Designing a minibinder against an SGNH hydrolase-type esterase

Our target is an SGNH hydrolase-type esterase domain-containing protein from Bacillaceae, possibly just one domain of it. The site is a patch of beta strands flanked by loops, helices and the start of the chain.

Here is the target: MPVLVCFGDCLTAREVDDKGNERLTSRIRGALDEWIVINAGSSPTSRDGVSRFQSDVLSYQPDYVTIFFGTQEACLDYSSDLSEFERNIGYMVNNLPPERVILISPSPVMNEENTNVTNRKIEGYAERIKQLAERFGTRHIDLWQLVHEHRRNSSLYEKDGVQLSGKGYKLITKEVLQSLGRRRKFKPSIKLF

And here is the starting binder, 63 residues long: MSKDPFRDEPPSESPIKTLERILKALEKKAKRNPGDPSDAEQIRELYKLLERYKRRRRRKRKK

The predicted pose of the binder on its target:
């Protein structure tokens, strides 16, 4: 029975929102029949992620791990820097088989007040995730790029422009399934014999 | 000759043994950090899944 640990910050945390709608891990779990999916979303920073990595990830002996940090950490209210972020994520990846790791680039924000300044910072964090995935040979979901290329990308967010809407969670769920080779049943008509 | 926890994966466990191992770890985590409603929700879902597999095992053994 495969075990997936979804490791991350407040965007990963909780099974349901205040209205009772499914959040990220509930949706992933619903799409993965006969898998164990563990929500290991918690504190906002990769530094705190390092401190809880043993208990929240390694203790489950997972077959796969998603690692999803950066959006909240890059905000002006958090005191981490880009080099520390890179070292922290690098530590996590270096302690896992790279083929079992799915690095998820941080998502942009869509709030009006600080969007340009904040997103310039988040872009730097997203680039470091991409570089780490290439360097270690992990799986990678370039969520930064996927959101920017999305035709109605504001629809991926709740009104606050930070929390993800159901459409935002659906996008990430689809990408995680694809990374795991578990795409929904649109088989190409071509099966070689 | 060093061993990596993920390179020295245990032999394939039964689904019941995997579920029991995960529940033990999650219940230990929940005791350290009480009041996280996500832990209680996940534990409930895992017990439902465990009972489903135990029921399947009982049906197979009744042959």
């Amino acid at each position: 029975m495969p075990v997936l640990v979804c490791f991350g910050d407040c965007l990963t945390a909780r099974e349901v929102d205040d209205k009772g709608n499914e959040r990220l891990t509930s949706r992933i779990r619903g799409a993965l029949d006969e898998w164990i999916v563990i929500n290991a979303g918690s504190s906002p920073t990769s530094r705190d992620g390092v401190s809880r990595f043993q208990s929240d990830v390694l203790s489950y002996q997972p077959d796969y791990v998603t690692i999803f940090f950066g959006t909240q950490e890059a905000c002006l209210d958090y005191s981490s820097d880009l080099s520390e972020f890179e070292r922290n994520i690098g530590y996590m990846v270096n302690n896992l088989p790279p083929e079992r790791v799915i690095l998820i680039s941080p998502s942009p924000v869509m709030n009006e007040e600080n969007t340009n300044v904040t997103n310039r910072k988040i872009e730097g964090y997203a680039e470091r995730i991409k570089q780490l995935a290439e360097r270690f040979g992990t799986r990678h979901i370039d969520l930064w790029q996927l959101v920017h290329e999305h035709r109605r990308n504001s629809s991926l967010y709740e009104k606050d422009g930070v929390q993800l809407s159901g459409k935002g969670y659906k996008l990430i769920t689809k990408e995680v399934l694809q990374s795991l080779g578990r795409r929904r049943k649109f088989k190409p008509s071509i099966k070689l014999f | 000759m060093s061993k990596d926890p993920f390179r020295d994966e245990p032999p394939s466990e039964s689904p019941i043994k995997t579920l029991e191992r995960i529940l033990k770890a999650l219940e230990k985590k929940a005791k350290r950090n009480p009041g996280d409603p996500s832990d209680a929700e996940q534990i409930r879902e895992l017990y439902k899944l465990l009972e489903r597999y135990k029921r399947r095992r009982r049906r197979k053994r009744k042959k």

The binder has a leading loop and two helices. Its first helix lies across target M1, V3, I36, I38 and Y60, while its second shares M1 and I36 and reaches the polar E15, E34 and N39. All structures and effects on binding here are computed, not measured. Each trial modifies the best design so far, the incumbent, and is judged against it.

1. We begin with E9Y and P10H in the binder's loop, where neither original residue keeps steady contact with the target. Predicted binding is essentially unchanged, so the starting design stays. Y9 now rests against target Q61, apparently to little effect, and H10 finds no lasting partner.

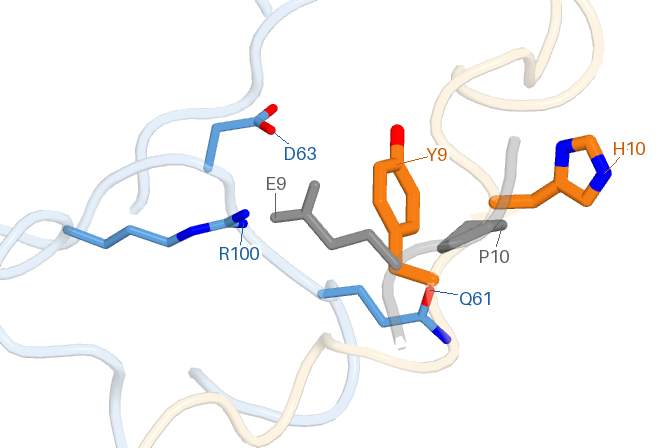
E9Y and P10H are shown with old side chains in gray, new ones in orange, and target Q61, D63 and R100 in blue. Each close-up shows one of several predicted models, with close polar atoms joined by dashes; the text goes by what most predictions agree on, which may be fewer bonds.

2. T18W and Y53R alter one residue in each helix. Both originals touch target M1, and Y53 also hydrogen-bonds to target E34. The pair is predicted to diminish binding and is dropped. R53 keeps M1 and forms a salt bridge with E34, but W18 moves to target Q61. The binder shifts, and its R21 loses Q61 and a hydrogen bond to the backbone of target Y60. The bulky tryptophan may displace R21, though either substitution could be responsible.

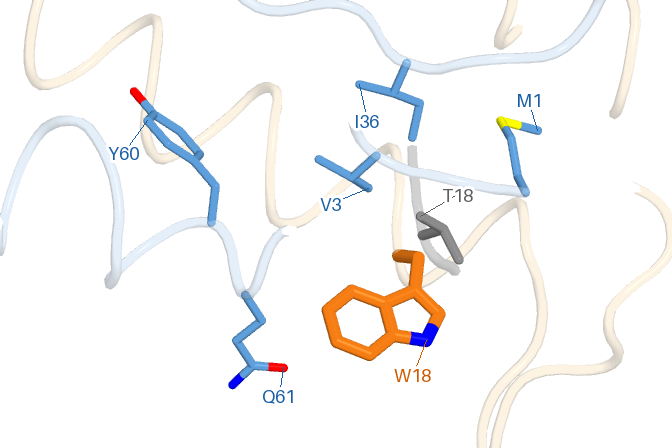
T18W appears with target M1, V3, I36, Y60 and Q61.

3. Now consider F6W and L46W. In the loop, F6 contacts target L58, P62, L96 and P97, while L46, in the second helix, sits on target I36. Predicted binding is sharply reduced, and we keep neither. W6 reaches target D63 and R100, and W46 spreads over target R29 and I36 through I38, yet the pose moves and binder L19 leaves target M1. Perhaps the larger rings keep the helices from seating well.

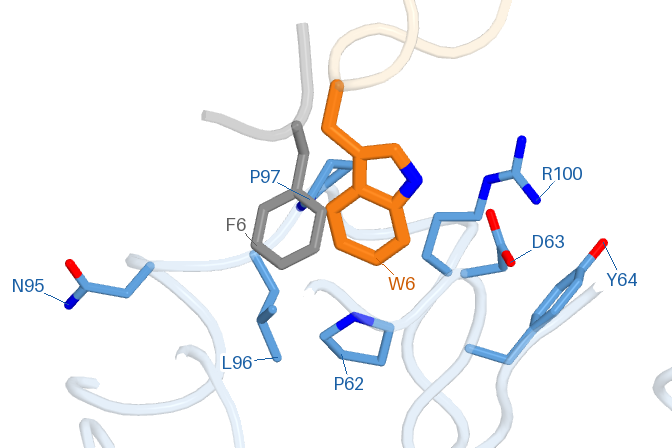
F6W is drawn with target residues including P62, D63, L96, P97 and R100.

4. L19V and I22L reshape the first helix, where L19 touches target M1 and I36, and I22 touches target V3, I36, I38 and Y60. Predicted binding holds about level, leaving the incumbent in place. V19 only grazes its partners and L22 loses I38, while binder L49 settles onto I36. These hydrophobic contacts seem able to redistribute at little cost.

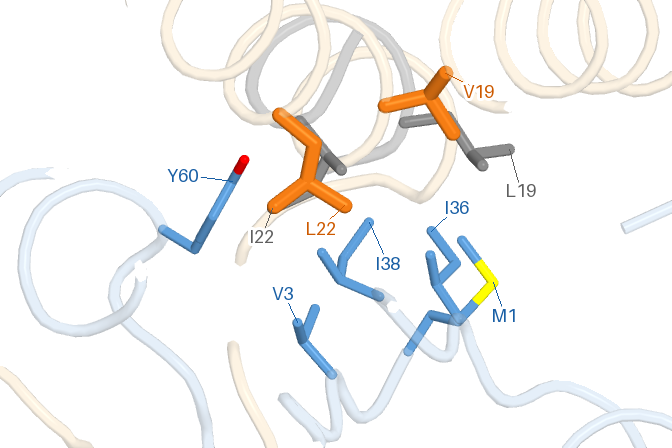
L19V and I22L appear with target M1, V3, I36, I38 and Y60.

5. F6D replaces the loop's ring beside target L96 and P97, and R56K changes a second-helix residue that forms a salt bridge with target E34. There is no appreciable change in predicted binding, and neither is adopted. D6 has no stable contact and K56 merely brushes E34, suggesting that neither original interaction is essential.

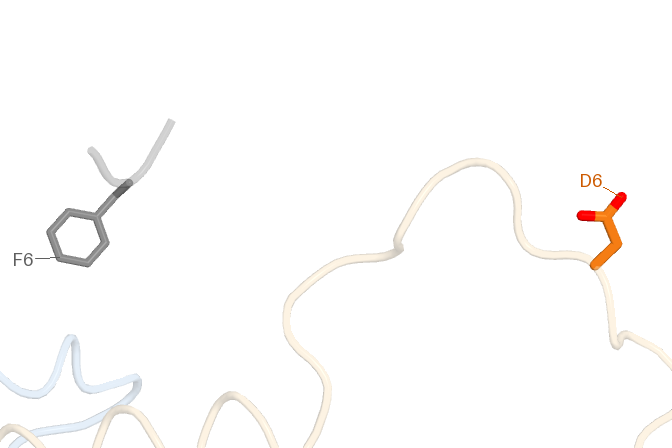
F6D is shown with the old binder laid onto the new pose and no target residue near enough to draw.

6. Next come P15F and Q42E. P15, in the first helix, lies against target M1; Q42, in the second, contacts target E15 and N39 and hydrogen-bonds to the N39 backbone. Predicted binding is greatly reduced, so both are discarded. The binder cannot be placed reliably, leaving no contacts to explain why. Glutamate lacks glutamine's hydrogen-bond donor and might repel E15, but the phenylalanine could also be at fault.

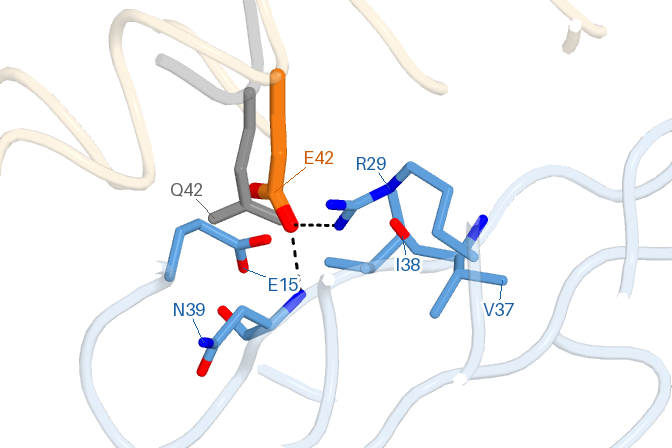
Q42E is drawn with target E15, R29, V37, I38 and N39.

7. P15N and R32Q both fall in the first helix, where P15 touches target M1 and R32 just grazes target S55. Together they are predicted to diminish binding, and the incumbent stands. N15 keeps M1 and hydrogen-bonds to its backbone, and the shifted binder gains salt bridges to target D33 and D56. However, binder R21 and A25 both lose target Y60, which may outweigh those gains.

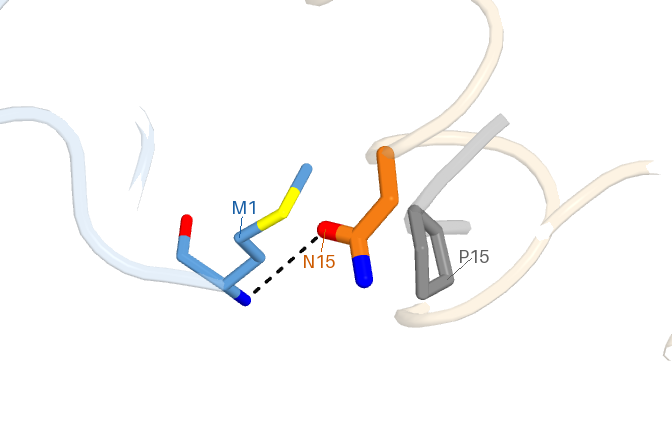
P15N appears beside target M1.

8. We return to the loop with F6L and E9I. F6 lies on the target patch around P62 and L96, and E9 has no regular partner. Predicted binding stays much the same, as does our choice of incumbent. Neither new residue holds on to the target, although binder R52 gains a salt bridge with target D33. Again, the loop's ring looks dispensable.

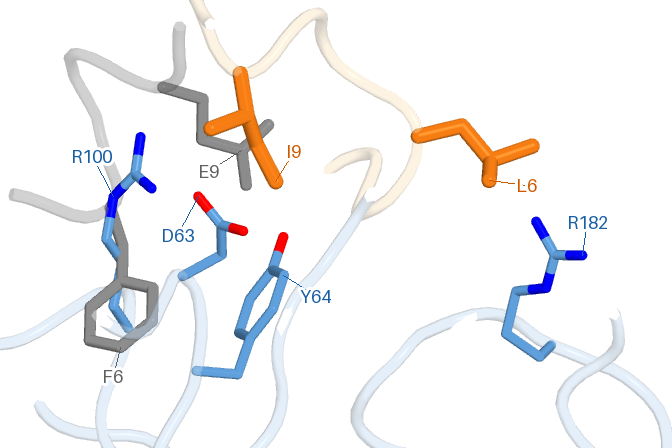
F6L and E9I are shown with target D63, Y64, R100 and R182, the old binder laid onto the new pose.

9. A25V is a single substitution in the first helix, at an alanine touching target Y60. Predicted binding is improved, and this design becomes the incumbent. The pose adjusts, and V25 contacts target S59 as well as Y60. Valine's two extra methyl groups probably fill space beside the tyrosine ring that alanine leaves open.

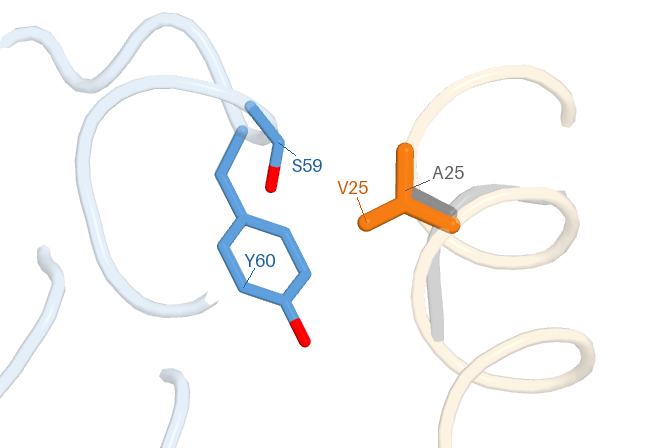
A25V is drawn with target S59 and Y60.

10. With V25 in place, E41N removes a negative charge from the second helix, where E41 lies against target E15. Predicted binding is effectively unchanged, so E41 stays. N41 still touches E15 in a shifted pose. We might expect relief of repulsion between the glutamates, but any such effect seems small or offset.

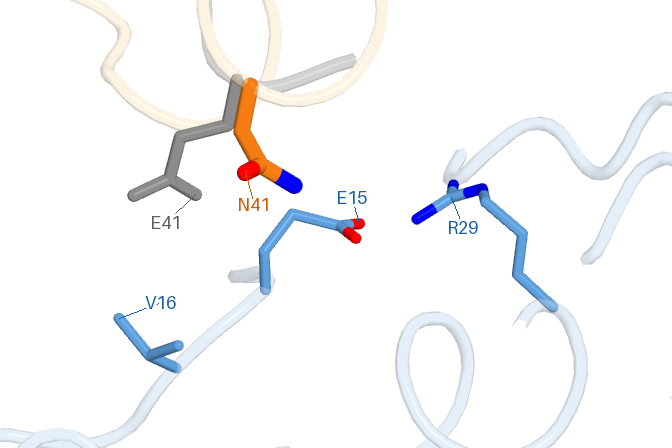
E41N appears with target E15, V16 and R29.

11. S38L and Q42M make two second-helix positions hydrophobic. In the incumbent, S38 hydrogen-bonds to the backbone of target E15, and Q42 to that of target N39. The result is reduced predicted binding, and both are set aside. L38 leans on E15 and N39, M42 only skims target R29, I38 and N39, and both hydrogen bonds disappear. Exposed backbone here likely prefers a polar partner, though we cannot apportion the loss.

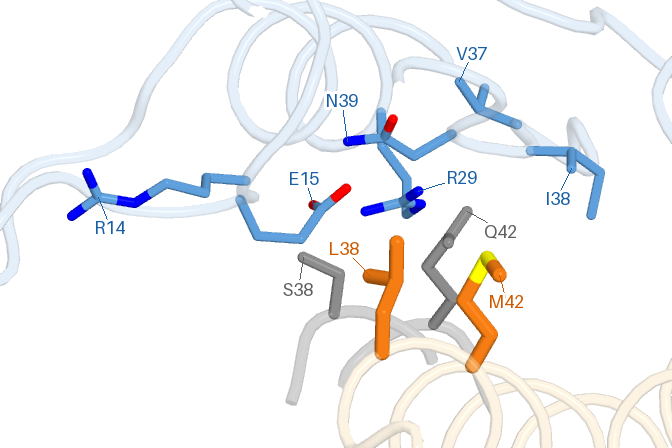
S38L and Q42M are drawn with target R14, E15, R29, V37, I38 and N39.

12. P5K puts a positive charge in the loop, replacing a proline with no consistent target contact. Predicted binding hardly moves, and the proline remains. The pose shifts, but the lysine also finds no steady partner, which may be why it matters so little.

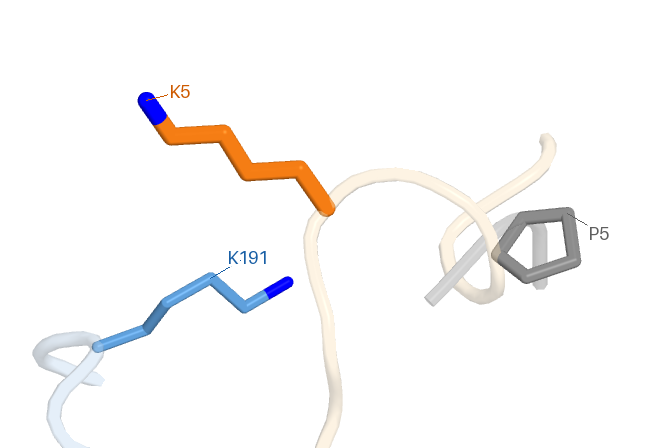
P5K appears with target K191, the old binder laid onto the new pose.

13. Staying in the loop, we have D4N and P5A. D4 touches target I190, while P5 has no settled contact. The pair leaves predicted binding about where it was and is not retained. Neither new residue engages the target steadily, so the I190 contact seems to contribute little.

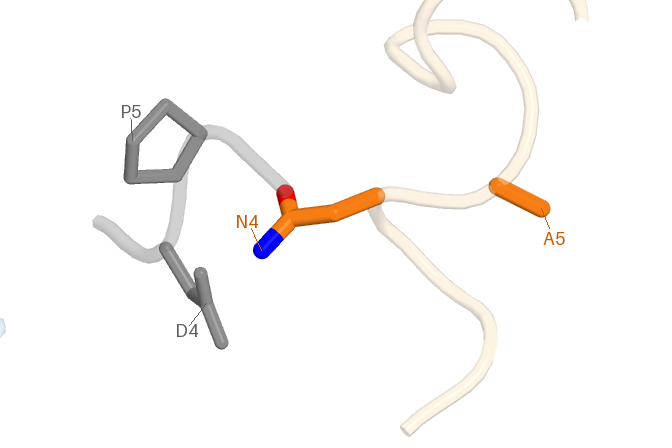
D4N and P5A are shown with the old binder laid onto the new pose and no target residue within drawing range.

14. S38T and R56K are conservative substitutions in the second helix, where S38 hydrogen-bonds to the backbone of target E15 and R56 pairs with target E34. Predicted binding is roughly unchanged, and the incumbent holds. As the pose shifts, T38 rests on target N39 and K56 disengages. Losing both polar interactions is tolerated, which hints that the loss in trial 11 came from changing Q42 or from leucine's bulk.

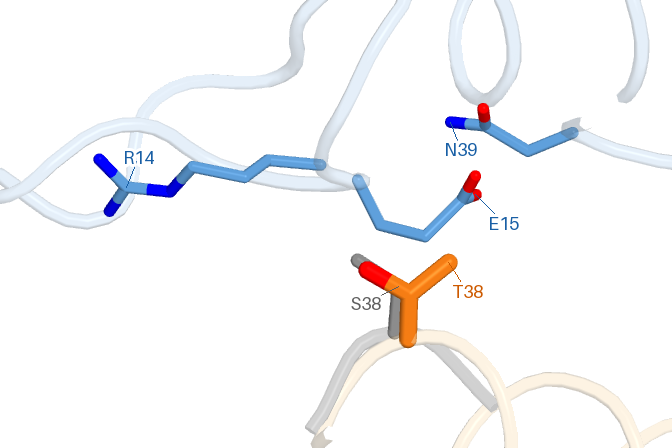
S38T is drawn with target R14, E15 and N39.

15. I22V and Q42N shorten one side chain in each helix. I22 contacts target V3, I36, I38 and Y60; Q42 touches target E15 and hydrogen-bonds to the backbone of target N39. The pair is predicted to boost binding and joins V25 in a new incumbent. V22 gives up only V3, while N42 keeps the hydrogen bond and trades E15 for I38. Binder L26 now reaches Y60 and binder L46 reaches I38, although binder Y53 loses its hydrogen bond to target E34 and binder E41 sits near the like-charged E15. Shorter side chains may let the helices nestle in better, but neither substitution can be credited alone.

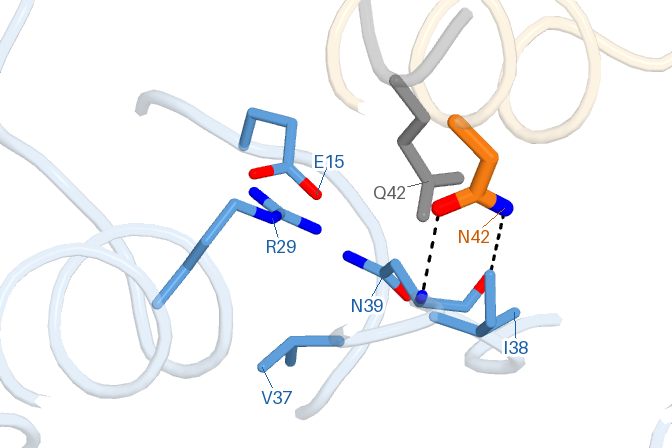
Q42N appears with target E15, R29, V37, I38 and N39.

The best design overall therefore carries I22V, A25V and Q42N. Its predicted binding is greatly improved over the start, and its interface is modelled with confidence.

Here is its sequence: MSKDPFRDEPPSESPIKTLERVLKVLEKKAKRNPGDPSDAENIRELYKLLERYKRRRRRKRKK

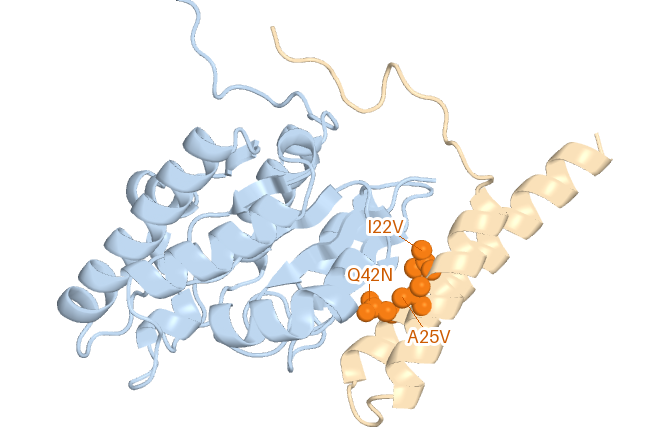
The whole final complex shows the target in pale blue, the binder in pale orange, and side chains that differ from the start as orange spheres.

So what does this target want? The predictions favor a hydrophobic face of modestly sized side chains: binder L19, V22, L46 and L49 over the target's I36 and I38 patch, with binder P15 and Y53 against target M1. Around target Y60, they favor valine over alanine at binder position 25, alongside binder L26 and the hydrogen bond from binder R21 to the Y60 backbone. At binder position 42, they point to a neutral amide that can hydrogen-bond to the backbone of target N39.

The binder's loop and its positions 38, 41 and 56 appear more forgiving, and extra salt bridges do not reliably improve predicted binding. The cautions all come from paired substitutions, so they are tentative: the predictions favor avoiding tryptophan on the helices' contact face, keeping proline at binder position 15, keeping acidic or hydrophobic residues out of position 42, and avoiding changes that draw the first helix away from target Y60.